Refining a nanobody against a DUF4332 domain-containing protein

The starting design is a nanobody that meets its target, a DUF4332 domain-containing protein, through CDR2 and CDR3. All structures and outcomes here are computed predictions, and none has been tested in the lab.

Target sequence, possibly one domain of the protein: MKFSTTSQTCSSLNFPIDQLPALSTEDCQKLKDHAITNTCTLLQKAGRNKAQKEELAIALGVRFQLLTKWIAFADLARIPAVGCQHCGVIVHSGIVSVEQLAQTPLDKLHKQIMRLQVQNFNRADLCPDIGEMSIWIKQAQQLMTKKIRAVI

Starting nanobody: QVKLEESGGGSVQAGGSLRLSCAASGHTYSSYSMGWFRQVPGKEREGVARIYPKYDFTWYADSVRDRFTISQDNAKNTVYLQMNSLKLEDTAIYYCTLKPSSGYSSSRGNIVWGQGTQVTVSS

Computed backbone of the complex, before any changes:
Amino acid sequence: MKFSTTSQTCSSLNFPIDQLPALSTEDCQKLKDHAITNTCTLLQKAGRNKAQKEELAIALGVRFQLLTKWIAFADLARIPAVGCQHCGVIVHSGIVSVEQLAQTPLDKLHKQIMRLQVQNFNRADLCPDIGEMSIWIKQAQQLMTKKIRAVI
Amino acid sequence: QVKLEESGGGSVQAGGSLRLSCAASGHTYSSYSMGWFRQVPGKEREGVARIYPKYDFTWYADSVRDRFTISQDNAKNTVYLQMNSLKLEDTAIYYCTLKPSSGYSSSRGNIVWGQGTQVTVSS
Repeated sequence: MKFSTTSQTCSSLNFPIDQLPALSTEDCQKLKDHAITNTCTLLQKAGRNKAQKEELAIALGVRFQLLTKWIAFADLARIPAVGCQHCGVIVHSGIVSVEQLAQTPLDKLHKQIMRLQVQNFNRADLCPDIGEMSIWIKQAQQLMTKKIRAVI
Repeated sequence: QVKLEESGGGSVQAGGSLRLSCAASGHTYSSYSMGWFRQVPGKEREGVARIYPKYDFTWYADSVRDRFTISQDNAKNTVYLQMNSLKLEDTAIYYCTLKPSSGYSSSRGNIVWGQGTQVTVSS
């Protein structure tokens, strides 16, 4: 699938906001009420620093830590092999950005994600395999090299 | 349904070569991987090599890196595992697998396993 840019300044892969993992109907509506209908717009409105993100959380009426989690989902979802399908497991493994993922050793990522699978009681054959994780890291590095940061 | 037809196993002396083949049919997945696991009786299965056509990417276990090469044909329905410089430790049952990956909600437990192919390396 080719990545397309919108007519806005976003040059990254973009999803409807309701595709983010674990987004309640109420929280989704809060985002939409502030014209945040897709992941690209969320990243744009979050800005570059903590103060901008804190302002957004206040405006939305949501806890700051919840908003930062959604921002991490949206950022990682820019990676083609990650998307909205895998951004959740990556964030829950302790990796919260494309930049951080690009710098993460494969063995470390694999260990962290396998630890989550043990905690969830499900068989690991439904989780991403080590080859998929290698692709994620490579694509994260490609995004950082191309300097695709137009959303900020 | 998805069918995997495996071939190419057998016996070879250490240092020799074998080529495994696995032909997949009965699927229309736009995103999938194919590759091999191997199992020594009484031990857990281990991944050997996988190919990810959508991403033009191959993965190898450390124990086989630089000795084994996974490739696929132009129609992308048959994958090959070229096994060079075989060692006694490579003796195992080799299982071809296909793992579909489709969009945001990949189906759980969708790994398709072949029946297995014996590879025996002797001194």

Numbering is sequential along each chain, with no antibody scheme. The binder's CDR2 lays Tyr52, Tyr55, Phe57 and Trp59 against the target helix carrying Ile130, Gly131, Ser134 and Ile135. In CDR3, Lys99 forms salt bridges with target Asp129 and Glu132 and a hydrogen bond to the Cys127 backbone. Each candidate is built from and compared with the parent, meaning the best design so far.

The first candidate has lysine in place of Tyr55, which rests on target Ala81 and Ile135. Predicted binding is greatly reduced, and the nanobody cannot be placed reliably. A flexible, charged side chain is probably a poor substitute for a ring on this nonpolar patch.

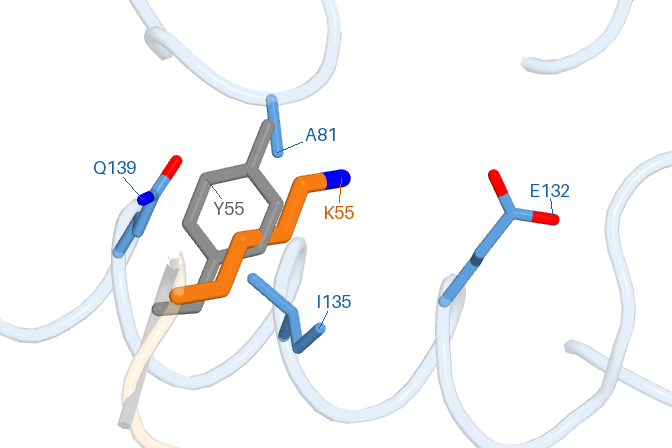
Lysine (orange) in place of Tyr55 (gray), overlaid on the parent's pose, with target Ala81, Glu132, Ile135 and Gln139 in blue. Throughout, dashed lines are the polar contacts of just the one model drawn; the text goes by what most predictions agree on, which may be fewer bonds.

Next comes tryptophan in place of Phe57, whose ring lies against target Ser134 and Ile135. This sharply reduces predicted binding and leaves the pose uncertain. The larger ring system may not fit beside the helix.

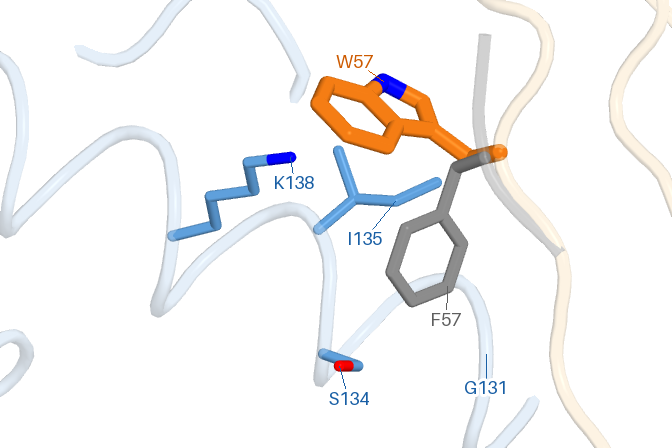
Tryptophan in place of Phe57, overlaid on the parent's pose near target Ser134, Ile135 and Lys138.

The third candidate combines histidine in place of Arg50, which grazes target Asp129, with tyrosine in place of Arg108, which leans on target Leu126. Predicted binding is much reduced. No dependable pose emerges. Losing positive charge near Asp129 could matter, but either replacement might be responsible.

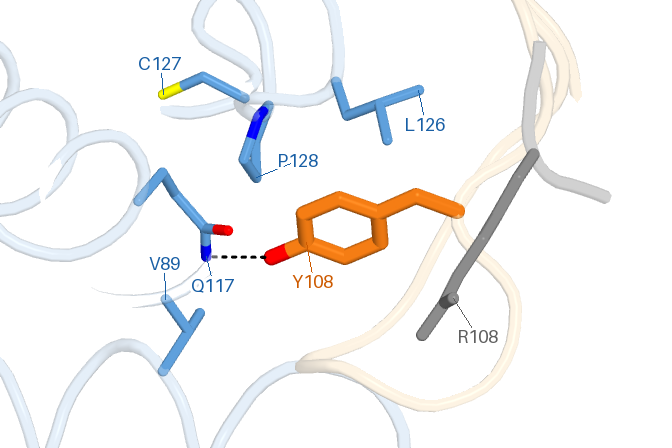
Tyrosine in place of Arg108, with target Val89, Gln117, Leu126 and Pro128.

Still on the starting design, tryptophan goes in place of Tyr55, the ring over target Ala81 and Ile135. Predicted binding is greatly improved, and this becomes the parent. Trp55 keeps those contacts and also reaches target Pro80 and Gln139. Its broader ring probably covers more of the surface between the target's loop and helix.

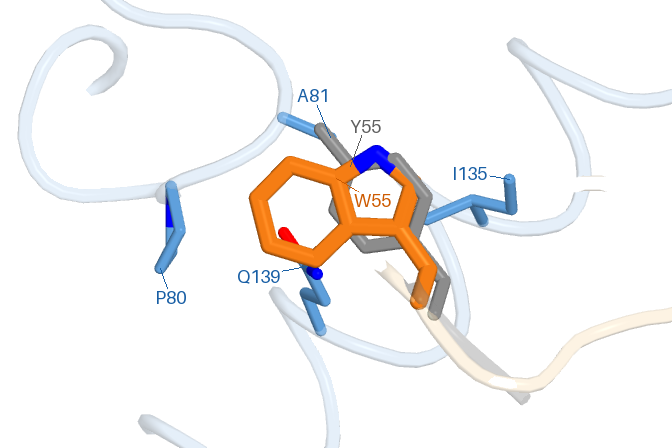
Tryptophan in place of Tyr55, with target Pro80, Ala81, Ile135 and Gln139.

The next candidate has leucine in place of Arg108, which makes no consistent target contact in the new parent. With predicted binding essentially unchanged, the parent stays. Leu108 settles against target Leu126, a sensible hydrophobic pairing that apparently adds little.

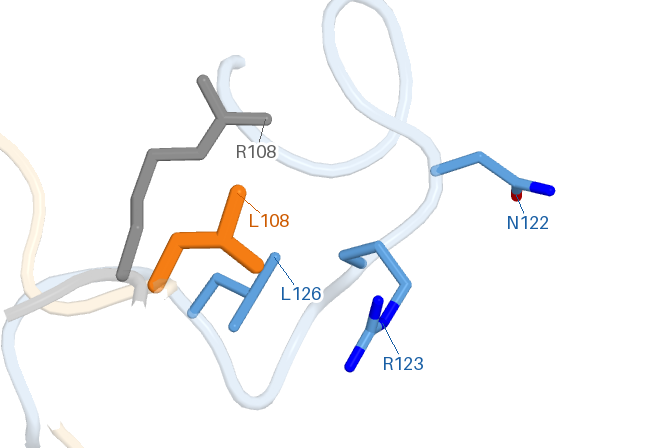
Leucine in place of Arg108, with target Asn122, Arg123 and Leu126.

Two replacements follow together: leucine in place of Trp59, which covers target Ile130 and Gly131, and tryptophan in place of Tyr104, which has no lasting contact in this parent. Predicted binding is heavily reduced. Leu59 only brushes Gly131, while Trp104 lies against target Val89, His92, Leu116 and Phe121. The nanobody shifts, its Ser101 gaining a hydrogen bond to target Glu132 and its Lys99 losing the one to Cys127. The new hydrophobic contacts may fail to repay the loss of Trp59, or may themselves pull the binder out of position.

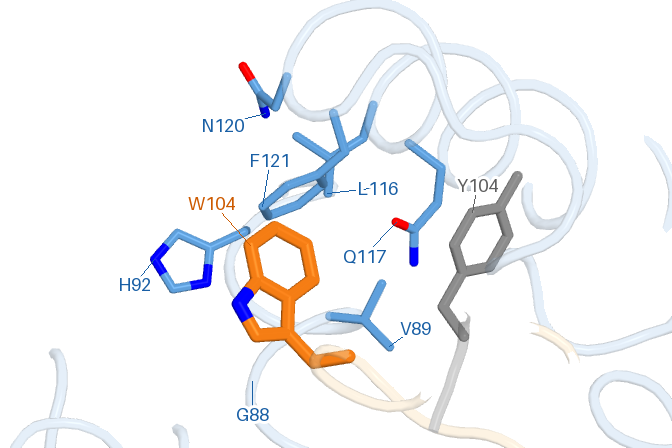
Tryptophan in place of Tyr104, with the parent overlaid on the new pose near target Val89, His92, Leu116 and Phe121.

Now take tyrosine in place of Phe57, which in this parent contacts target Ser134, Ile135 and Lys138. Predicted binding is about the same, and the replacement is not kept. Tyr57 preserves the packing and adds a hydrogen bond to Ser134. That bond may simply replace ones the hydroxyls would otherwise make with water.

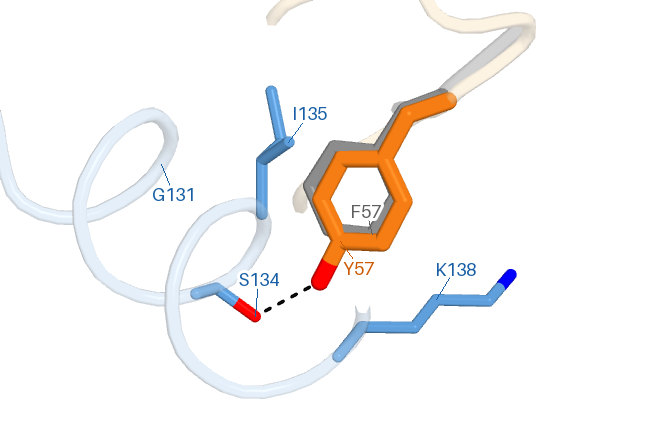
Tyrosine in place of Phe57, with target Gly131, Ser134, Ile135 and Lys138.

Another candidate puts valine in place of Trp59, the ring on target Ile130 and Gly131. The result is a large reduction in predicted binding. Val59 makes no stable contact and the binder moves. Its Ser102 picks up target Pro128 and a hydrogen bond to Glu132, but Tyr52 loses target Glu132, Trp55 loses target Gln139, and Lys99 loses its bond to the target backbone. Glycine leaves a flat spot on a helix, which a wide ring can probably cover and a short branched side chain cannot.

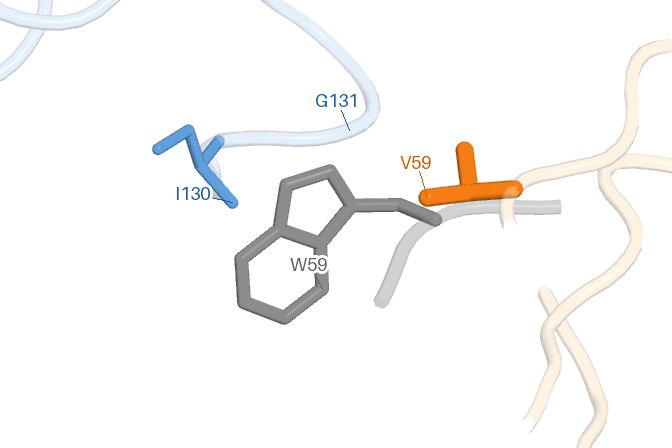
Valine in place of Trp59, with target Ile130 and Gly131.

Tyrosine in place of Phe57 returns, now with glycine in place of Ser107. The phenylalanine sits on target Ser134, Ile135 and Lys138, and the serine skims target Leu126. Predicted binding is effectively unchanged, so neither is carried forward. Tyr57 again bonds to Ser134 and Gly107 still skims Leu126, suggesting that the serine side chain contributes little in this parent.

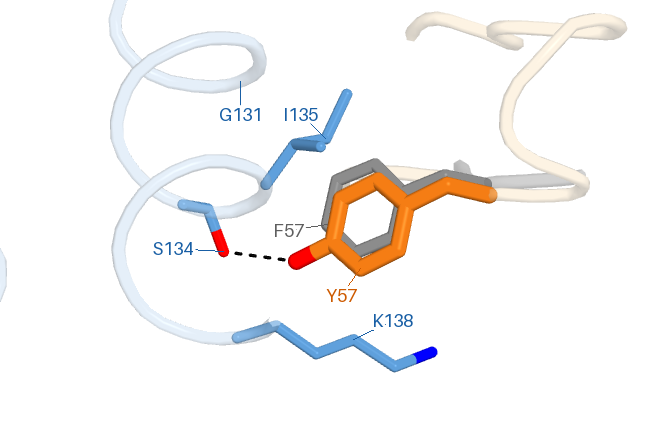
Tyrosine in place of Phe57, beside target Ser134, Ile135 and Lys138.

The next pair is leucine in place of Phe57, on that same stretch of target helix, and histidine in place of Ser101, which lightly touches target Gln85. Predicted binding is strongly reduced, with no trustworthy pose to inspect. A need for a phenyl-sized ring at position 57 would fit all the variants tried there, though the histidine could also be to blame.

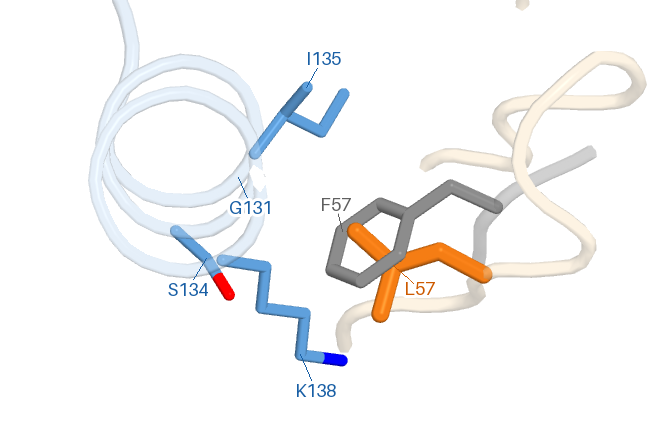
Leucine in place of Phe57, with target Gly131, Ser134, Ile135 and Lys138.

Within CDR3, a candidate carries phenylalanine in place of Pro100 and isoleucine in place of Ser105. Neither original residue contacts the target consistently. Predicted binding is improved, and both replacements join Trp55 in the new parent. Ile105 rests on target Leu126, while Phe100 has no regular partner. Elsewhere, binder Tyr52 now packs against target Asp129, and binder Ser101 hydrogen bonds to target Gln85. The hydrophobic contact may help, and removing proline may let the loop rearrange, but their shares cannot be separated.

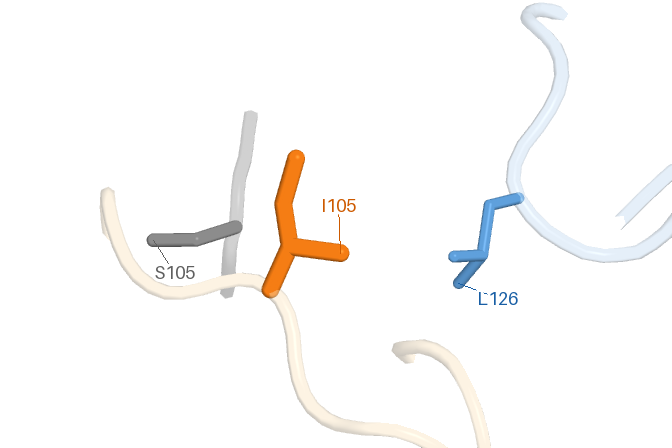
Isoleucine in place of Ser105, with target Leu126.

On this parent, tyrosine goes in place of Trp55, which touches target Pro80, Ala81 and Ile135, along with arginine in place of Tyr104, which has no firm contact. Predicted binding is reduced by a wide margin. Tyr55 no longer reaches Pro80, and Arg104 finds no steady partner. Binder Tyr52 trades its packing on target Asp129 for a hydrogen bond to the Glu132 backbone. The smaller ring is the likelier cause, given the earlier comparison at position 55 alone.

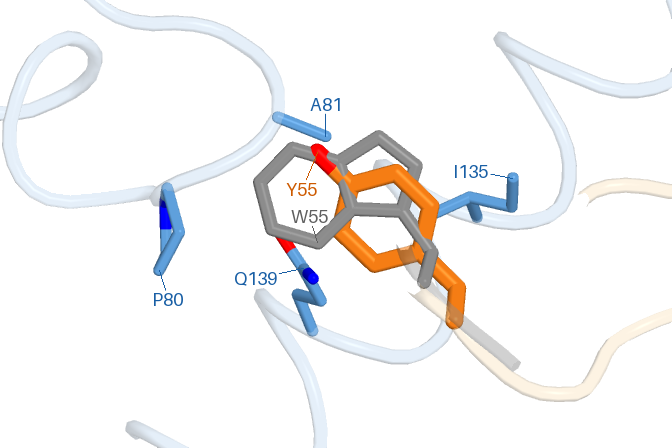
Tyrosine in place of Trp55, with target Pro80, Ala81, Ile135 and Gln139.

Valine in place of Trp59 is then tried with the altered CDR3, where the tryptophan still covers target Ile130 and Gly131. Predicted binding is again greatly reduced, and this time no convincing placement is found. The CDR3 replacements evidently do not compensate for losing this ring.

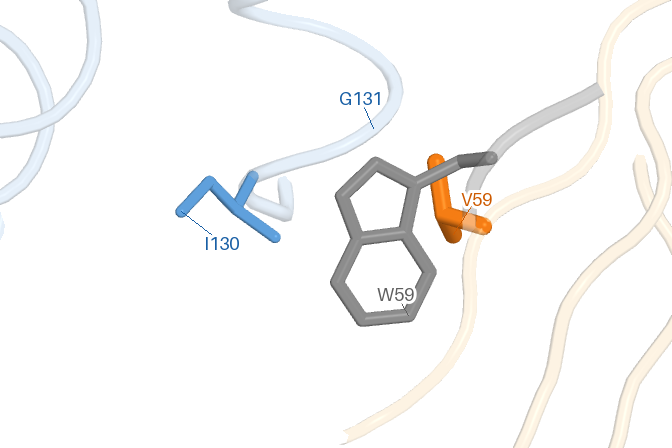
Valine in place of Trp59, beside target Ile130 and Gly131.

Next is tryptophan in place of Tyr52, which hydrogen bonds to target Asp129 and fits against Asp129, Gly131, Glu132 and Ile135. A steep reduction in predicted binding follows, and the pose is unresolved. Tryptophan lacks the hydroxyl and is bulkier, so it plausibly both loses the bond and crowds a snug site.

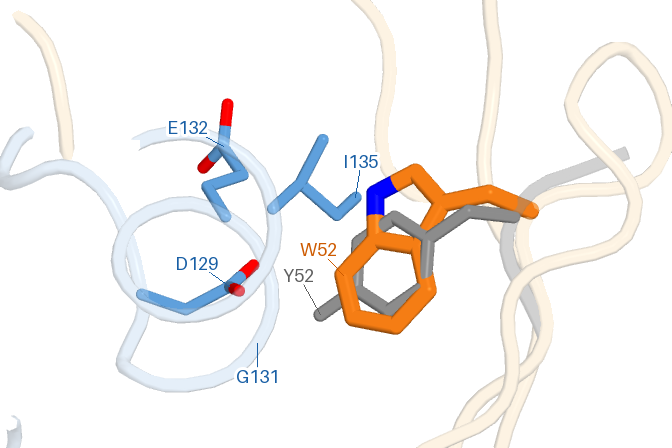
Tryptophan in place of Tyr52, overlaid on the parent's pose near target Asp129, Gly131, Glu132 and Ile135.

Another candidate has isoleucine in place of Ser101, the hydrogen bond partner of target Gln85, and arginine in place of Tyr104, which remains unengaged. Predicted binding is roughly unchanged, and the parent stands. Ile101 just grazes target His86 and Glu132, Arg104 makes no lasting contact, and binder Tyr52 loses its packing on target Asp129. The serine's bond seems dispensable, and the tolerance of Arg104 here supports blaming Tyr55 in the earlier pair.

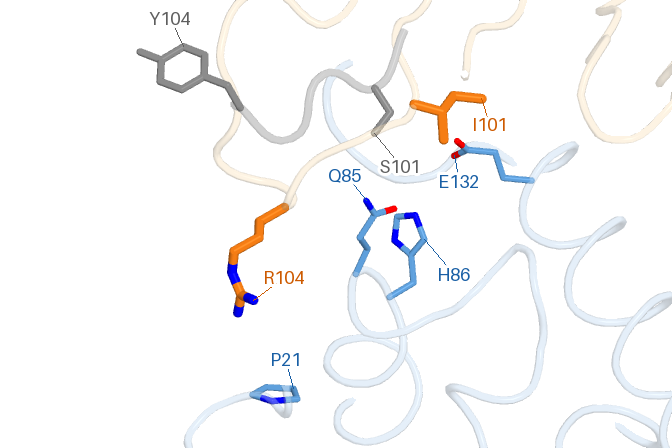
Isoleucine in place of Ser101 and arginine in place of Tyr104, with target Pro21, Gln85, His86 and Glu132.

Back in CDR2, glutamate goes in place of Arg50, at the edge of target Asp129, and asparagine in place of Tyr52, which bonds to that aspartate and lies along the adjoining helix. Predicted binding is severely reduced. With no reliable pose the cause is uncertain, but glutamate may be repelled by target Asp129 and Glu132, and asparagine is probably too short to do the tyrosine's job.

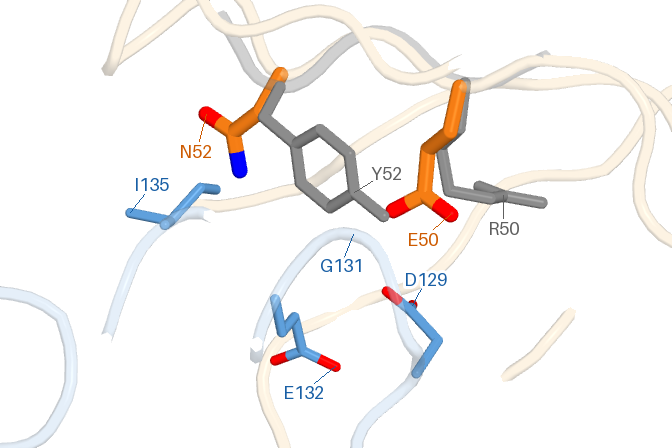
Glutamate in place of Arg50 and asparagine in place of Tyr52, overlaid on the parent's pose near target Asp129, Gly131, Glu132 and Ile135.

Then comes tyrosine in place of Ile111, a CDR3 residue with no regular target contact. This leaves predicted binding much the same and is not kept. Tyr111 only brushes target Asp129. The pose shifts, with binder Phe57 gaining contact with target Lys138 and binder Ser101 losing its bond to target Gln85, so gains and losses may cancel.

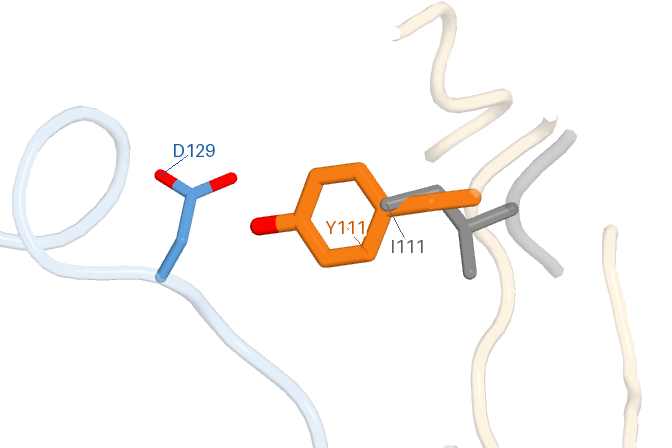
Tyrosine in place of Ile111, with target Asp129.

A further candidate has serine in place of Gly109, which sits loosely by target Arg123, Asp125 and Leu126. Predicted binding is improved, and the replacement is kept. Ser109 nestles against Leu126, and their backbones form a hydrogen bond. Nearby, binder Ser107, Arg108 and Ile111 gain contacts with target Val89, Phe121 and Asp125, respectively. Glycine has the same backbone groups, so serine probably helps by limiting flexibility and favoring a loop shape that lies along the target.

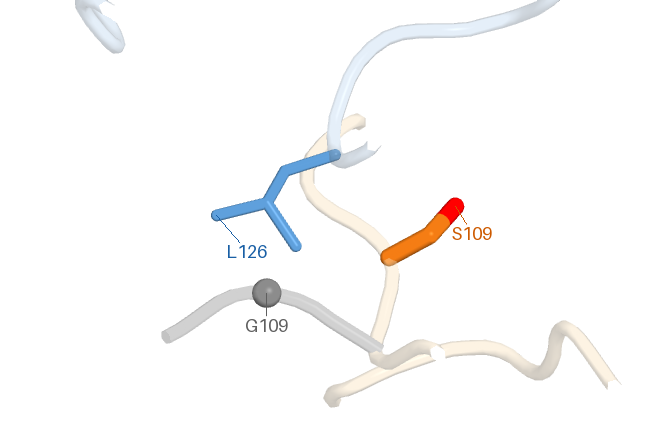
Serine in place of Gly109, with the parent overlaid on the new pose beside target Leu126.

That candidate is the best overall. It carries Trp55, Phe100, Ile105 and Ser109, its interface is modelled with confidence, and its predicted binding is greatly improved over the start.

Final nanobody: QVKLEESGGGSVQAGGSLRLSCAASGHTYSSYSMGWFRQVPGKEREGVARIYPKWDFTWYADSVRDRFTISQDNAKNTVYLQMNSLKLEDTAIYYCTLKFSSGYISSRSNIVWGQGTQVTVSS

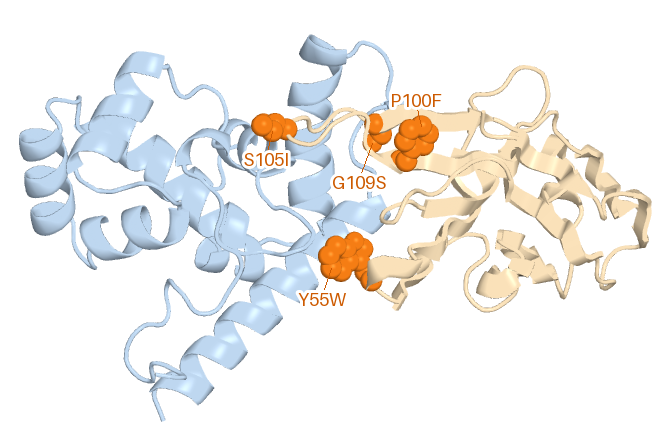
The whole final complex, with the target in pale blue, the binder in pale orange and side chains that differ from the start as orange spheres.

Against this target, the predictions favor a closely fitted aromatic CDR2. Binder position 52 suits tyrosine, bonding to target Asp129, and position 55 suits tryptophan, spanning target Pro80, Ala81, Ile135 and Gln139. Position 57 accepts phenylalanine or tyrosine along the helix, and position 59 favors tryptophan over target Ile130 and Gly131. Binder Lys99 complements the target's acidic Asp129 and Glu132, although no candidate varies it.

They also favor a CDR3 that lies close enough to pair backbones with the target, as Ser107 does with target Gln85 and Ser109 with target Leu126. In the final model, binder Ser101 and Ser106 also bond to Gln85, Ile105 now rests on target Gln19, and framework Trp113 bonds to target Asp125. Serine is preferred to glycine at 109, while hydrophobic Phe100 and Ile105 are supported only as a pair.

The predictions argue against shrinking binder positions 55 or 59, putting lysine at 55, or enlarging 52 or 57 to tryptophan. Replacing Arg50 also looks risky, though it is never tested alone. Extra contacts often leave predicted binding unchanged, and the favored designs add theirs while keeping the CDR2 rings seated on the target helix.